# Fitting a nanobody to an aromatic surface of ClpS

An exposed tryptophan poses a particular chemical problem. Its broad, mostly nonpolar ring offers plenty of surface to bury, but it is rigid, so a partner must match its shape while accommodating the polar groups nearby. The site considered here, on the bacterial ATP-dependent Clp protease adapter protein ClpS, combines tryptophans with a helix face and a stretch of strand backbone.

Target sequence: MTTPVATEQTQVEPTGAELGAEDRPWQTVVWNDPVNLMSYVTYVFQKLFGYSRDHATKLMLDVHHKGRAIVSSGSKEKVEADVTRLHAAGLWATMEQP

Starting nanobody (VHH): QVQLVESGGGLVQPGGSLRLSCAASGFTISYYIMGWFRQDPGKEREFVAALIVRAGSTAYADSVKGRFTISRDNAKNTLYLQMNNPKPEDTAVYYCARIWAFYAGRDYASADYWGQGTQVTVSS

Computed backbone of the complex, before any changes:
Amino acid sequence: MTTPVATEQTQVEPTGAELGAEDRPWQTVVWNDPVNLMSYVTYVFQKLFGYSRDHATKLMLDVHHKGRAIVSSGSKEKVEADVTRLHAAGLWATMEQP
Amino acid sequence: QVQLVESGGGLVQPGGSLRLSCAASGFTISYYIMGWFRQDPGKEREFVAALIVRAGSTAYADSVKGRFTISRDNAKNTLYLQMNNPKPEDTAVYYCARIWAFYAGRDYASADYWGQGTQVTVSS
């Protein structure tokens, strides 16, 4: 009866499920769409994430040829912001936690 | 808790119109891709339409393009499907959904939350 399980981890927010689900990185996913030009997608990746042209181009080609690419990762809050900015740019983005 | 509640289904004549509504609670739709799906008995759910709620960008299945319009009212946290010129093959249970995977070239999407569905019947 003395299991404050939520407080046994080193984090500020102890949980009963010692598996800190919120500690696993989130991923931002961009999906292919028929409207946006490849050059525009590359530009958005460079503008929003500061990627080199080569890196942004590789991600865009993954979106175009594989149907999707993981374009950023991090905390839930960071990925939520990334998704929001991608949506504002008209790109089809979602978030997931592996 | 996330809930999606569809309404507005019913009987409609071919060539008429019908508007479906989906009231969302437990989250704010403006941060997500939202969509409509439909299902005939004994078949898998079929993608109908998707919307990037924040930007207003849309995608439609070829079978409904030009006839159906997805939209929203952010103040009411509500998604809509305007069904114009419905055909008998549009008869189905229609589901509102929050999309988590989207493949535009295959008219494929999947969702992490679904409504209970609303029946639409287009008389022949």
């Amino acid at each position: 009866m003395t299991t404050p399980v939520a407080t046994e981890q080193t984090q500020v927010e102890p949980t009963g499920a010692e598996l800190g689900a919120e500690d696993r990185p989130w991923q931002t996913v961009v999906w292919n769409d028929p409207v946006n030009l490849m050059s525009y997608v590359t530009y958005v990746f460079q503008k929003l994430f500061g990627y080199s042209r080569d890196h942004a181009t590789k991600l865009m080609l993954d979106v175009h040829h594989k149907g999707r690419a993981i374009v950023s990762s991090g905390s839930k809050e960071k990925v939520e912001a990334d998704v929001t900015r991608l949506h504002a740019a008209g790109l089809w983005a979602t978030m997931e936690q592996p | 808790q996330v809930q999606l509640v569809e309404s507005g289904g019913g009987l409609v004549q071919p060539g008429g119109s019908l508007r479906l509504s989906c009231a969302a609670s437990g989250f704010t739709i403006s941060y997500y891709i939202m969509g409509w799906f439909r299902q005939d008995p004994g078949k898998e759910r079929e993608f109908v339409a998707a919307l990037i709620v924040r930007a207003g960008s849309t995608a439609y299945a070829d079978s409904v393009k030009g006839r159906f319009t997805i939209s929203r009212d952010n103040a009411k946290n509500t998604l809509y499907l305007q069904m114009n010129n419905p055909k008998p093959e549009d008869t189905a249970v229609y589901y509102c959904a929050r999309i988590w995977a989207f493949y535009a070239g295959r008219d494929y999407a999947s969702a992490d939350y679904w409504g209970q569905g609303t029946q639409v019947t287009v008389s022949s």

Numbering is sequential along each chain and follows no antibody scheme. All structures and binding effects described here are computed, and none is measured.

In the starting model, binder residues I33, A50, I52, A59 and F102 gather around target W92, while A101, F102 and Y103 of the binder's CDR3 loop cover target W31. Binder I52 and R54, in CDR2, meet the target helix around H87, and the backbone of binder W100 hydrogen-bonds to target T94. Each trial mutates the working design, meaning the best so far, and is compared with it.

## The tryptophan patch and the neighboring helix

The first trial, Y103D in CDR3, ranks worse. The tyrosine rests against target W31 and G67, whereas the aspartate variant cannot be placed reliably. Trading a ring for a short, charged side chain probably gives up useful nonpolar contact.

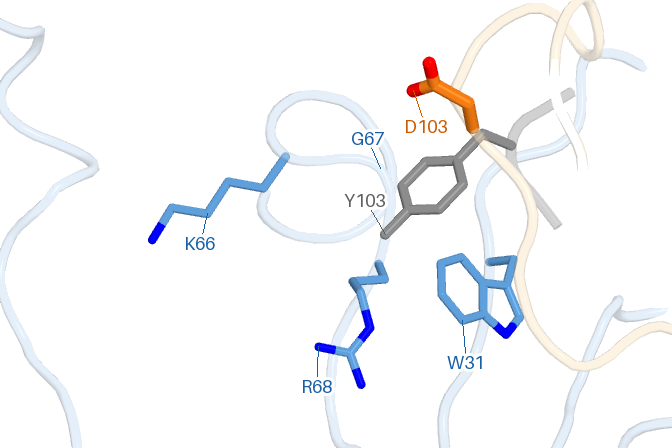
Y103D near target W31, K66, G67 and R68, with the old side chain in gray, the new one in orange and target residues in blue. Here and below, any dashes link polar atoms that lie close in one sampled model; the description keeps to bonds found in a majority of the models.

R54Y, in CDR2, lowers predicted affinity. Arginine lies along target T84, H87 and A88, and no dependable pose emerges with tyrosine. A flexible chain may follow this helix more easily than a rigid ring can.

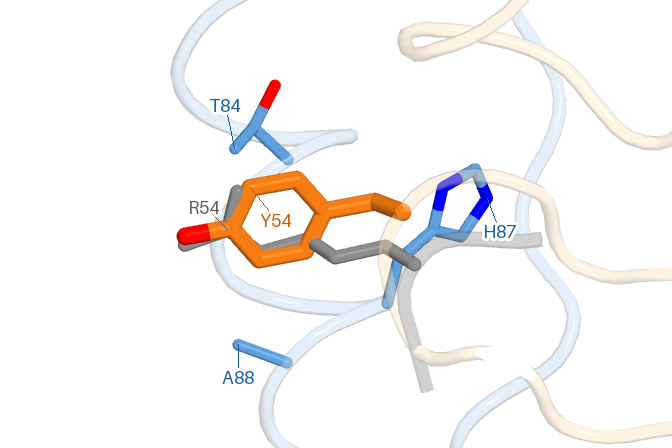
R54Y beside target T84, H87 and A88.

With F102V, the design ranks far worse. The phenylalanine spans target W31 and W92. The variant's placement is uncertain, but valine is presumably too short to bridge those rings.

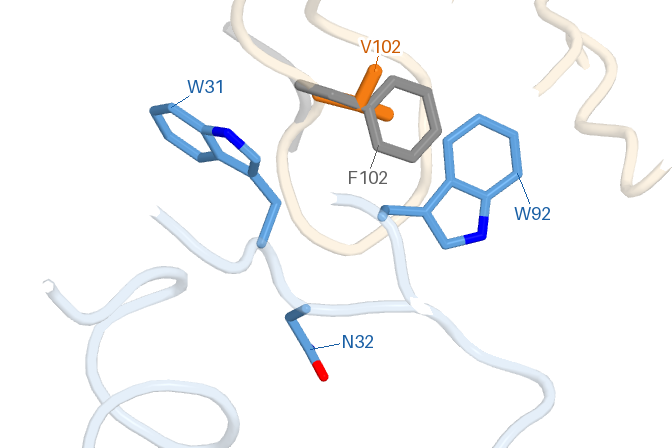
F102V overlaid on the earlier design's pose, with target W31, N32 and W92.

Next door, A101W gives much lower predicted affinity. Alanine's methyl group sits against target W31, and the model finds no convincing arrangement with tryptophan in its place. The likely cause is too little room for an indole.

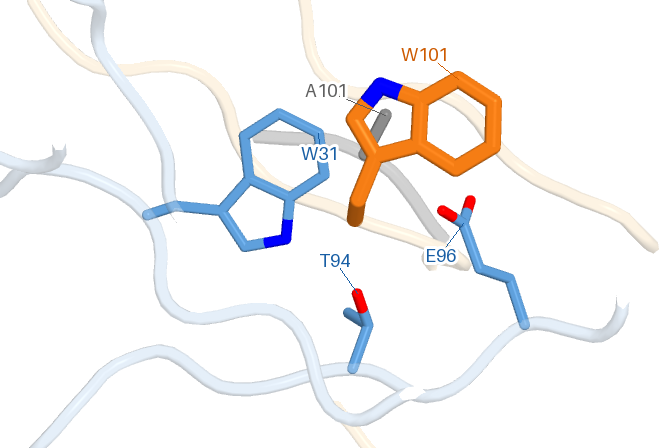
A101W laid onto the earlier pose, near target W31, T94 and E96.

## CDR3 along the target strands

The mutation W100F ranks better and enters the working design. The pose shifts, but the backbone hydrogen bond to target T94 persists, as it can when a bond does not involve the binder's side chain. The smaller ring may let the loop settle more comfortably, though the unchanged contact does not explain the gain.

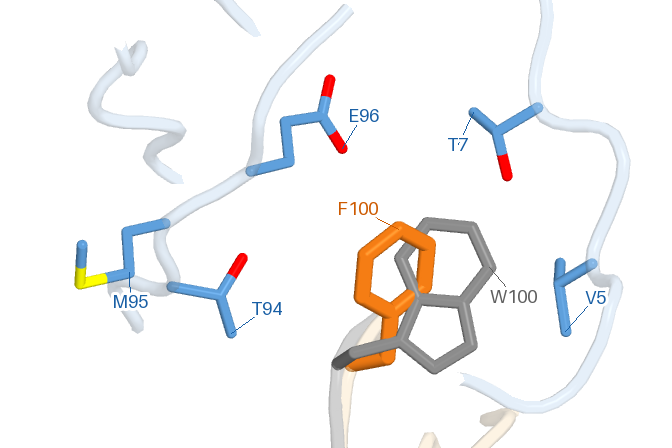
W100F with target V5, T7, T94, M95 and E96.

Predicted affinity is much lower with F102Y. Phenylalanine's contacts with target W31 and W92 give way to an unresolved pose. Tyrosine adds only a hydroxyl, which suggests that this version of the interface has trouble accommodating its bulk or polarity.

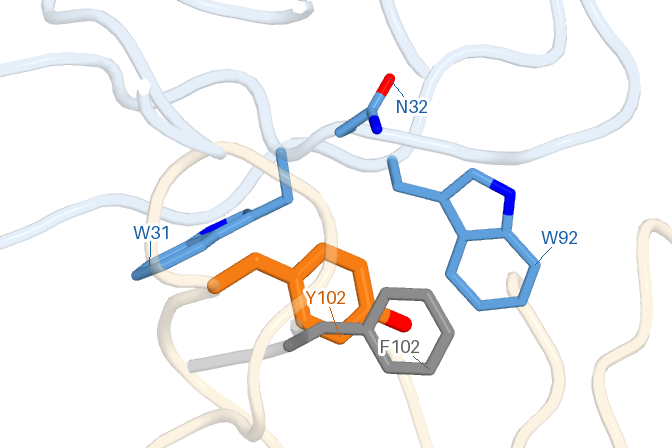
F102Y superimposed on the earlier pose, beside target W31, N32 and W92.

Y103R ranks far worse. In the working design the tyrosine leans on target W31, and the arginine variant has no trustworthy pose. Since both a negative and a positive replacement lose ground, the neutral ring is probably what suits this position.

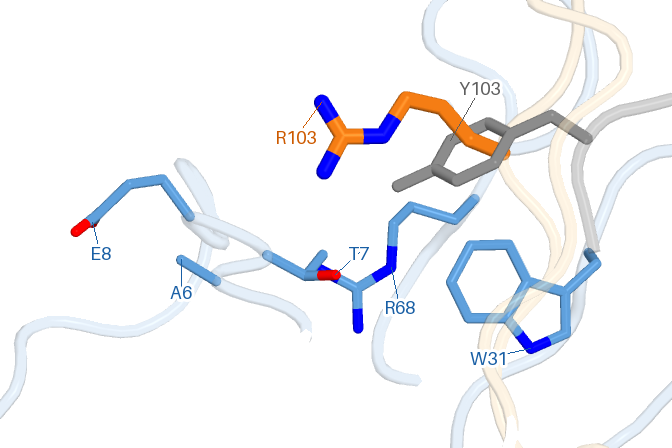
Y103R placed on the earlier pose, with target A6, T7, E8, W31 and R68.

## CDR1 and CDR2 at the helix and its adjoining loop

Y31S, in the binder's CDR1, gives much higher predicted affinity and is carried forward alongside W100F. The tyrosine only grazes target V83, T84 and H87. With serine, just a faint contact with target H87 remains, and the pose shifts. A plausible reading is that a bulky residue at the rim keeps the rest of the binder from seating well.

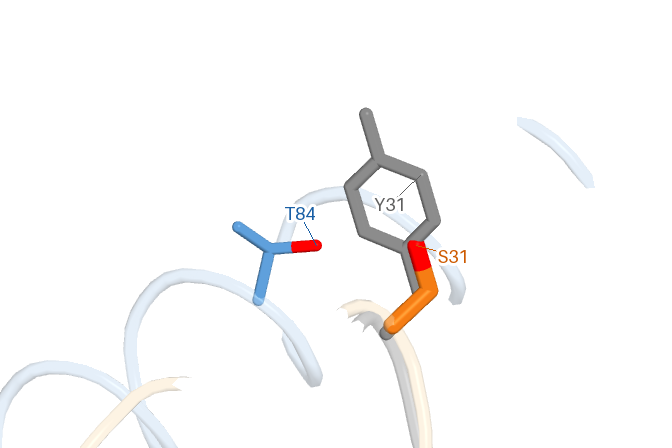
Y31S near target T84.

A trial combining I52L and F102Y ranks far worse. Binder I52 now nestles against target H87, G90, L91 and W92, and leucine keeps all of these except L91. As the pose moves, binder residue 102 retains target W31 but exchanges W92 for E96. Either loss could matter, and this pair cannot apportion the blame.

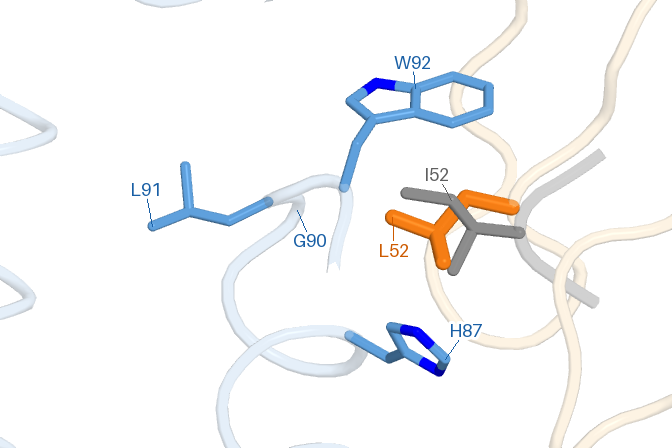
I52L among target H87, G90, L91 and W92.

F102Y alone, now in the presence of binder S31, sharply lowers predicted affinity. Where phenylalanine bridges target W31 and W92, tyrosine yields no reliable placement. This mutation therefore does not need I52L to do harm.

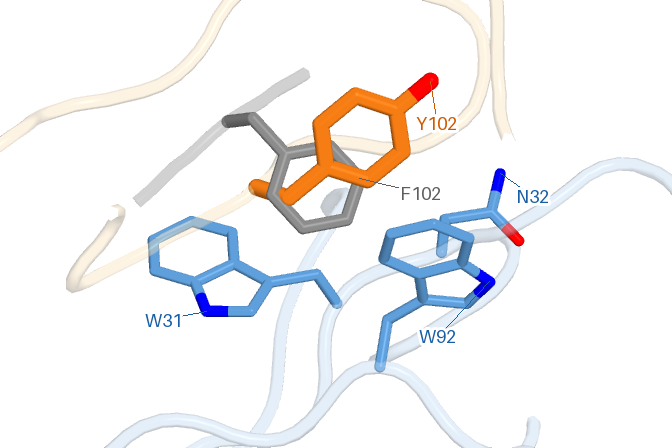
F102Y mapped onto the earlier pose, with target W31, N32 and W92.

The CDR2 mutation A55V ranks far worse. Alanine makes only glancing contact with target H87 and G90, and the valine variant's pose is undetermined. Light contact need not mean spare room: a branched side chain may crowd the target or distort the binder's own loop.

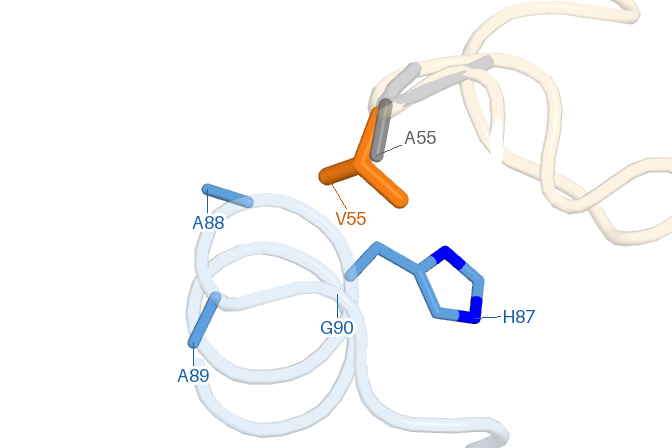
A55V overlaid on the earlier pose, next to target H87, A88, A89 and G90.

With S31T, predicted affinity falls steeply. Serine brushes only target H87, while threonine also skims V83 and T84, as the original tyrosine does. The pose shifts, and binder I52 loses its contact with target L91. Even an extra methyl group at the rim, it seems, can disturb packing elsewhere.

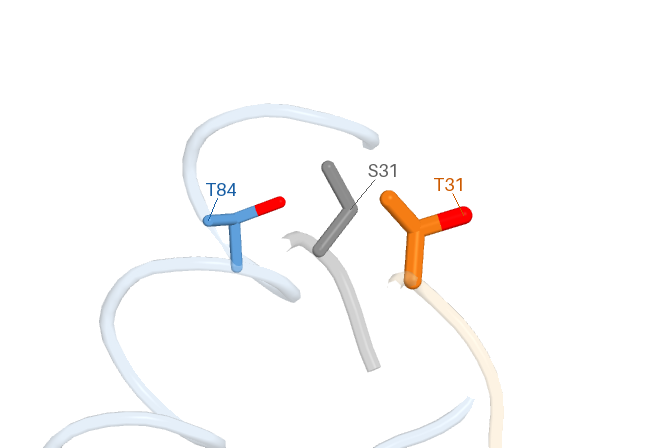
S31T near target T84.

## In and around the pocket for target W92

I33W ranks far worse. This CDR1 isoleucine lies against target W92, and no clear pose is found after the mutation. Aromatic rings can stack favorably, but here an added indole probably takes space that the target's ring needs.

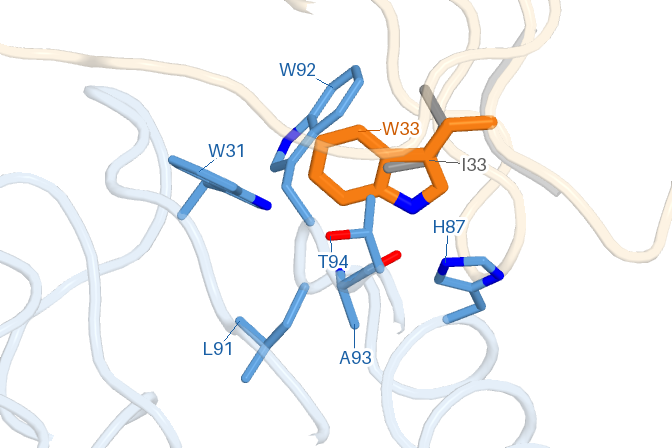
I33W laid onto the earlier pose, with target W31, H87, L91, W92, A93 and T94.

L51V leaves predicted affinity essentially unchanged, so the working design keeps leucine. Both residues make only marginal contact with target W92, consistent with a side chain that contributes little to the interface.

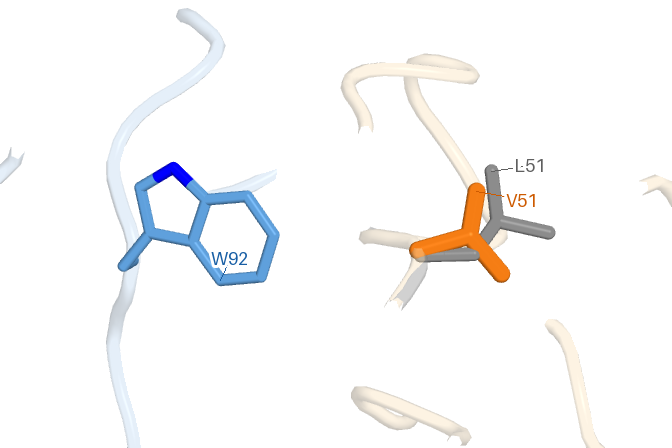
L51V beside target W92, with the old binder laid onto the new pose.

At the next position, I52V gives much lower predicted affinity. Isoleucine reaches target H87, G90, L91 and W92, whereas the valine variant cannot be positioned with confidence. Being one carbon smaller, valine may leave this space underfilled.

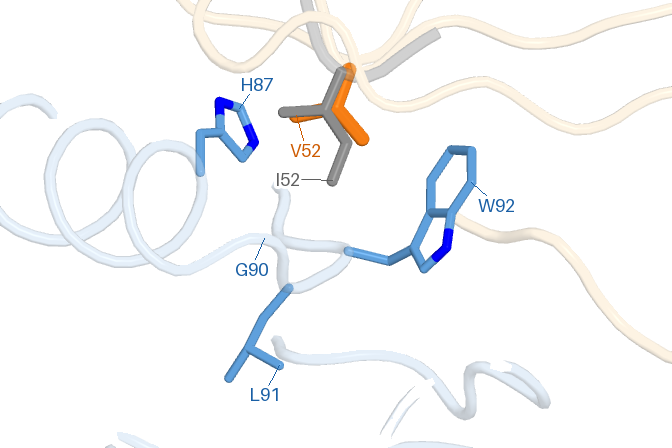
I52V with target H87, G90, L91 and W92.

The I52F variant ranks far worse. The same isoleucine contacts are at stake, and no credible pose replaces them. With smaller, larger and isomeric replacements all faring badly (leucine only as part of a pair), the position appears to select for shape as well as hydrophobicity.

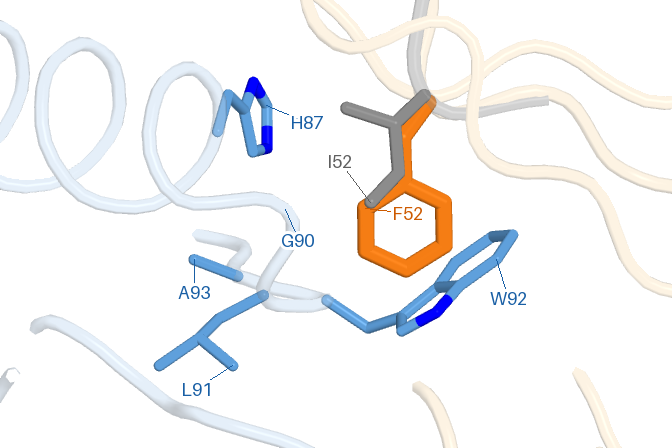
I52F superimposed on the earlier pose, among target H87, G90, L91, W92 and A93.

## Across the site, from strand to helix

I99K, near the base of CDR3, greatly lowers predicted affinity. Isoleucine hardly reaches target T94, and the lysine variant has no settled pose, so the contacts offer little explanation. A charge here might disrupt the packing that supports the loop.

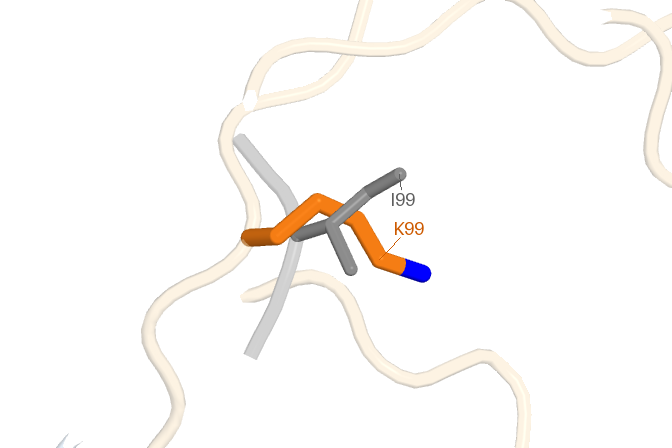
I99K placed on the earlier pose, with no target residue close enough to be drawn.

Together, R54L and F102Y rank better, and both join the working design. Leucine keeps arginine's contacts with target H87 and A88 but gives up T84, while tyrosine spans target W31 and W92 as phenylalanine does. Since F102Y alone ranks far worse in this same background, R54L is what makes the difference when tyrosine is present. A compact, uncharged side chain on the helix may allow a seating that accommodates the hydroxyl. R54L is not tested alone, however, so whether tyrosine helps or is merely tolerated is unknown.

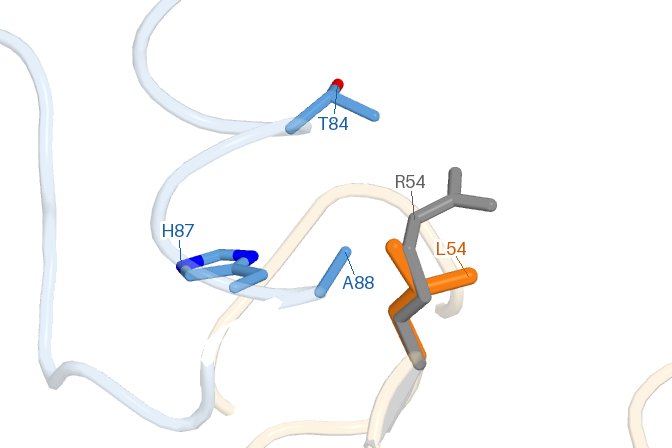
R54L against target T84, H87 and A88.

Predicted affinity is far lower with I33Y. Isoleucine's contact with target W92 gives way to an uncertain pose. As with tryptophan at this position, an aromatic ring is probably too large for the pocket wall.

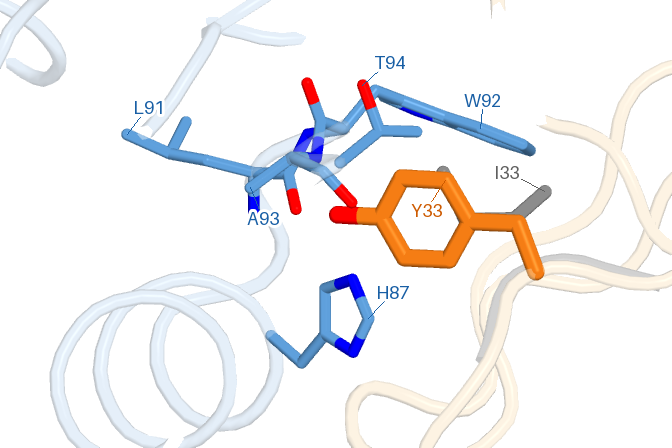
I33Y overlaid on the earlier pose, near target H87, L91, W92, A93 and T94.

## The whole interface

The best design overall carries Y31S, R54L, W100F and F102Y. It ranks far better than the starting nanobody, and its interface is predicted with confidence.

Final sequence: QVQLVESGGGLVQPGGSLRLSCAASGFTISSYIMGWFRQDPGKEREFVAALIVLAGSTAYADSVKGRFTISRDNAKNTLYLQMNNPKPEDTAVYYCARIFAYYAGRDYASADYWGQGTQVTVSS

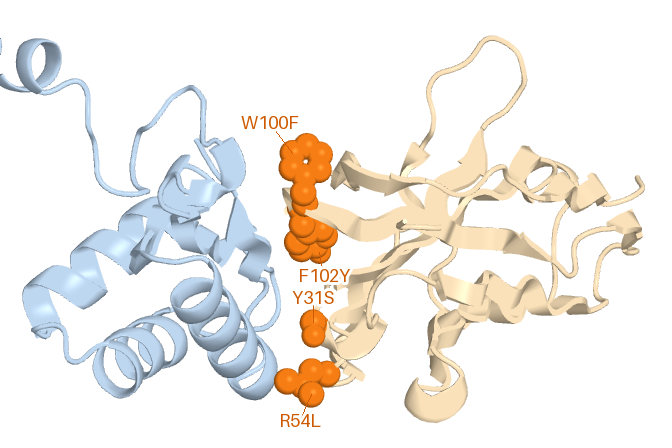
The final complex, with the target in pale blue, the binder in pale orange and the side chains that differ from the start as orange spheres.

The predictions favor a binder that surrounds target W92 with small or aliphatic side chains: I33, A50, I52 and A59, although the alanines are untested by mutation. Isoleucine is preferred over aromatic rings at binder position 33, and over both valine and phenylalanine at 52. Against target W31, the favored arrangement is a small residue at binder position 101, a neutral ring at 103, and a ring at 102 that also reaches target W92. Phenylalanine fills that bridging role when the binder has R54, while tyrosine is favored only in company with L54, which rests on target H87 and A88.

Around this core, the models prefer modest size. Binder position 100 hydrogen-bonds to target T94 through its backbone and does better with phenylalanine than tryptophan, and the rim is best served by serine at binder position 31 and alanine at 55. For higher predicted affinity, the changes to avoid in the binder are extra bulk at 31, 33, 55 or 101, a tyrosine at 54, a shortened side chain at 52 or 102, and a charge at 99 or 103.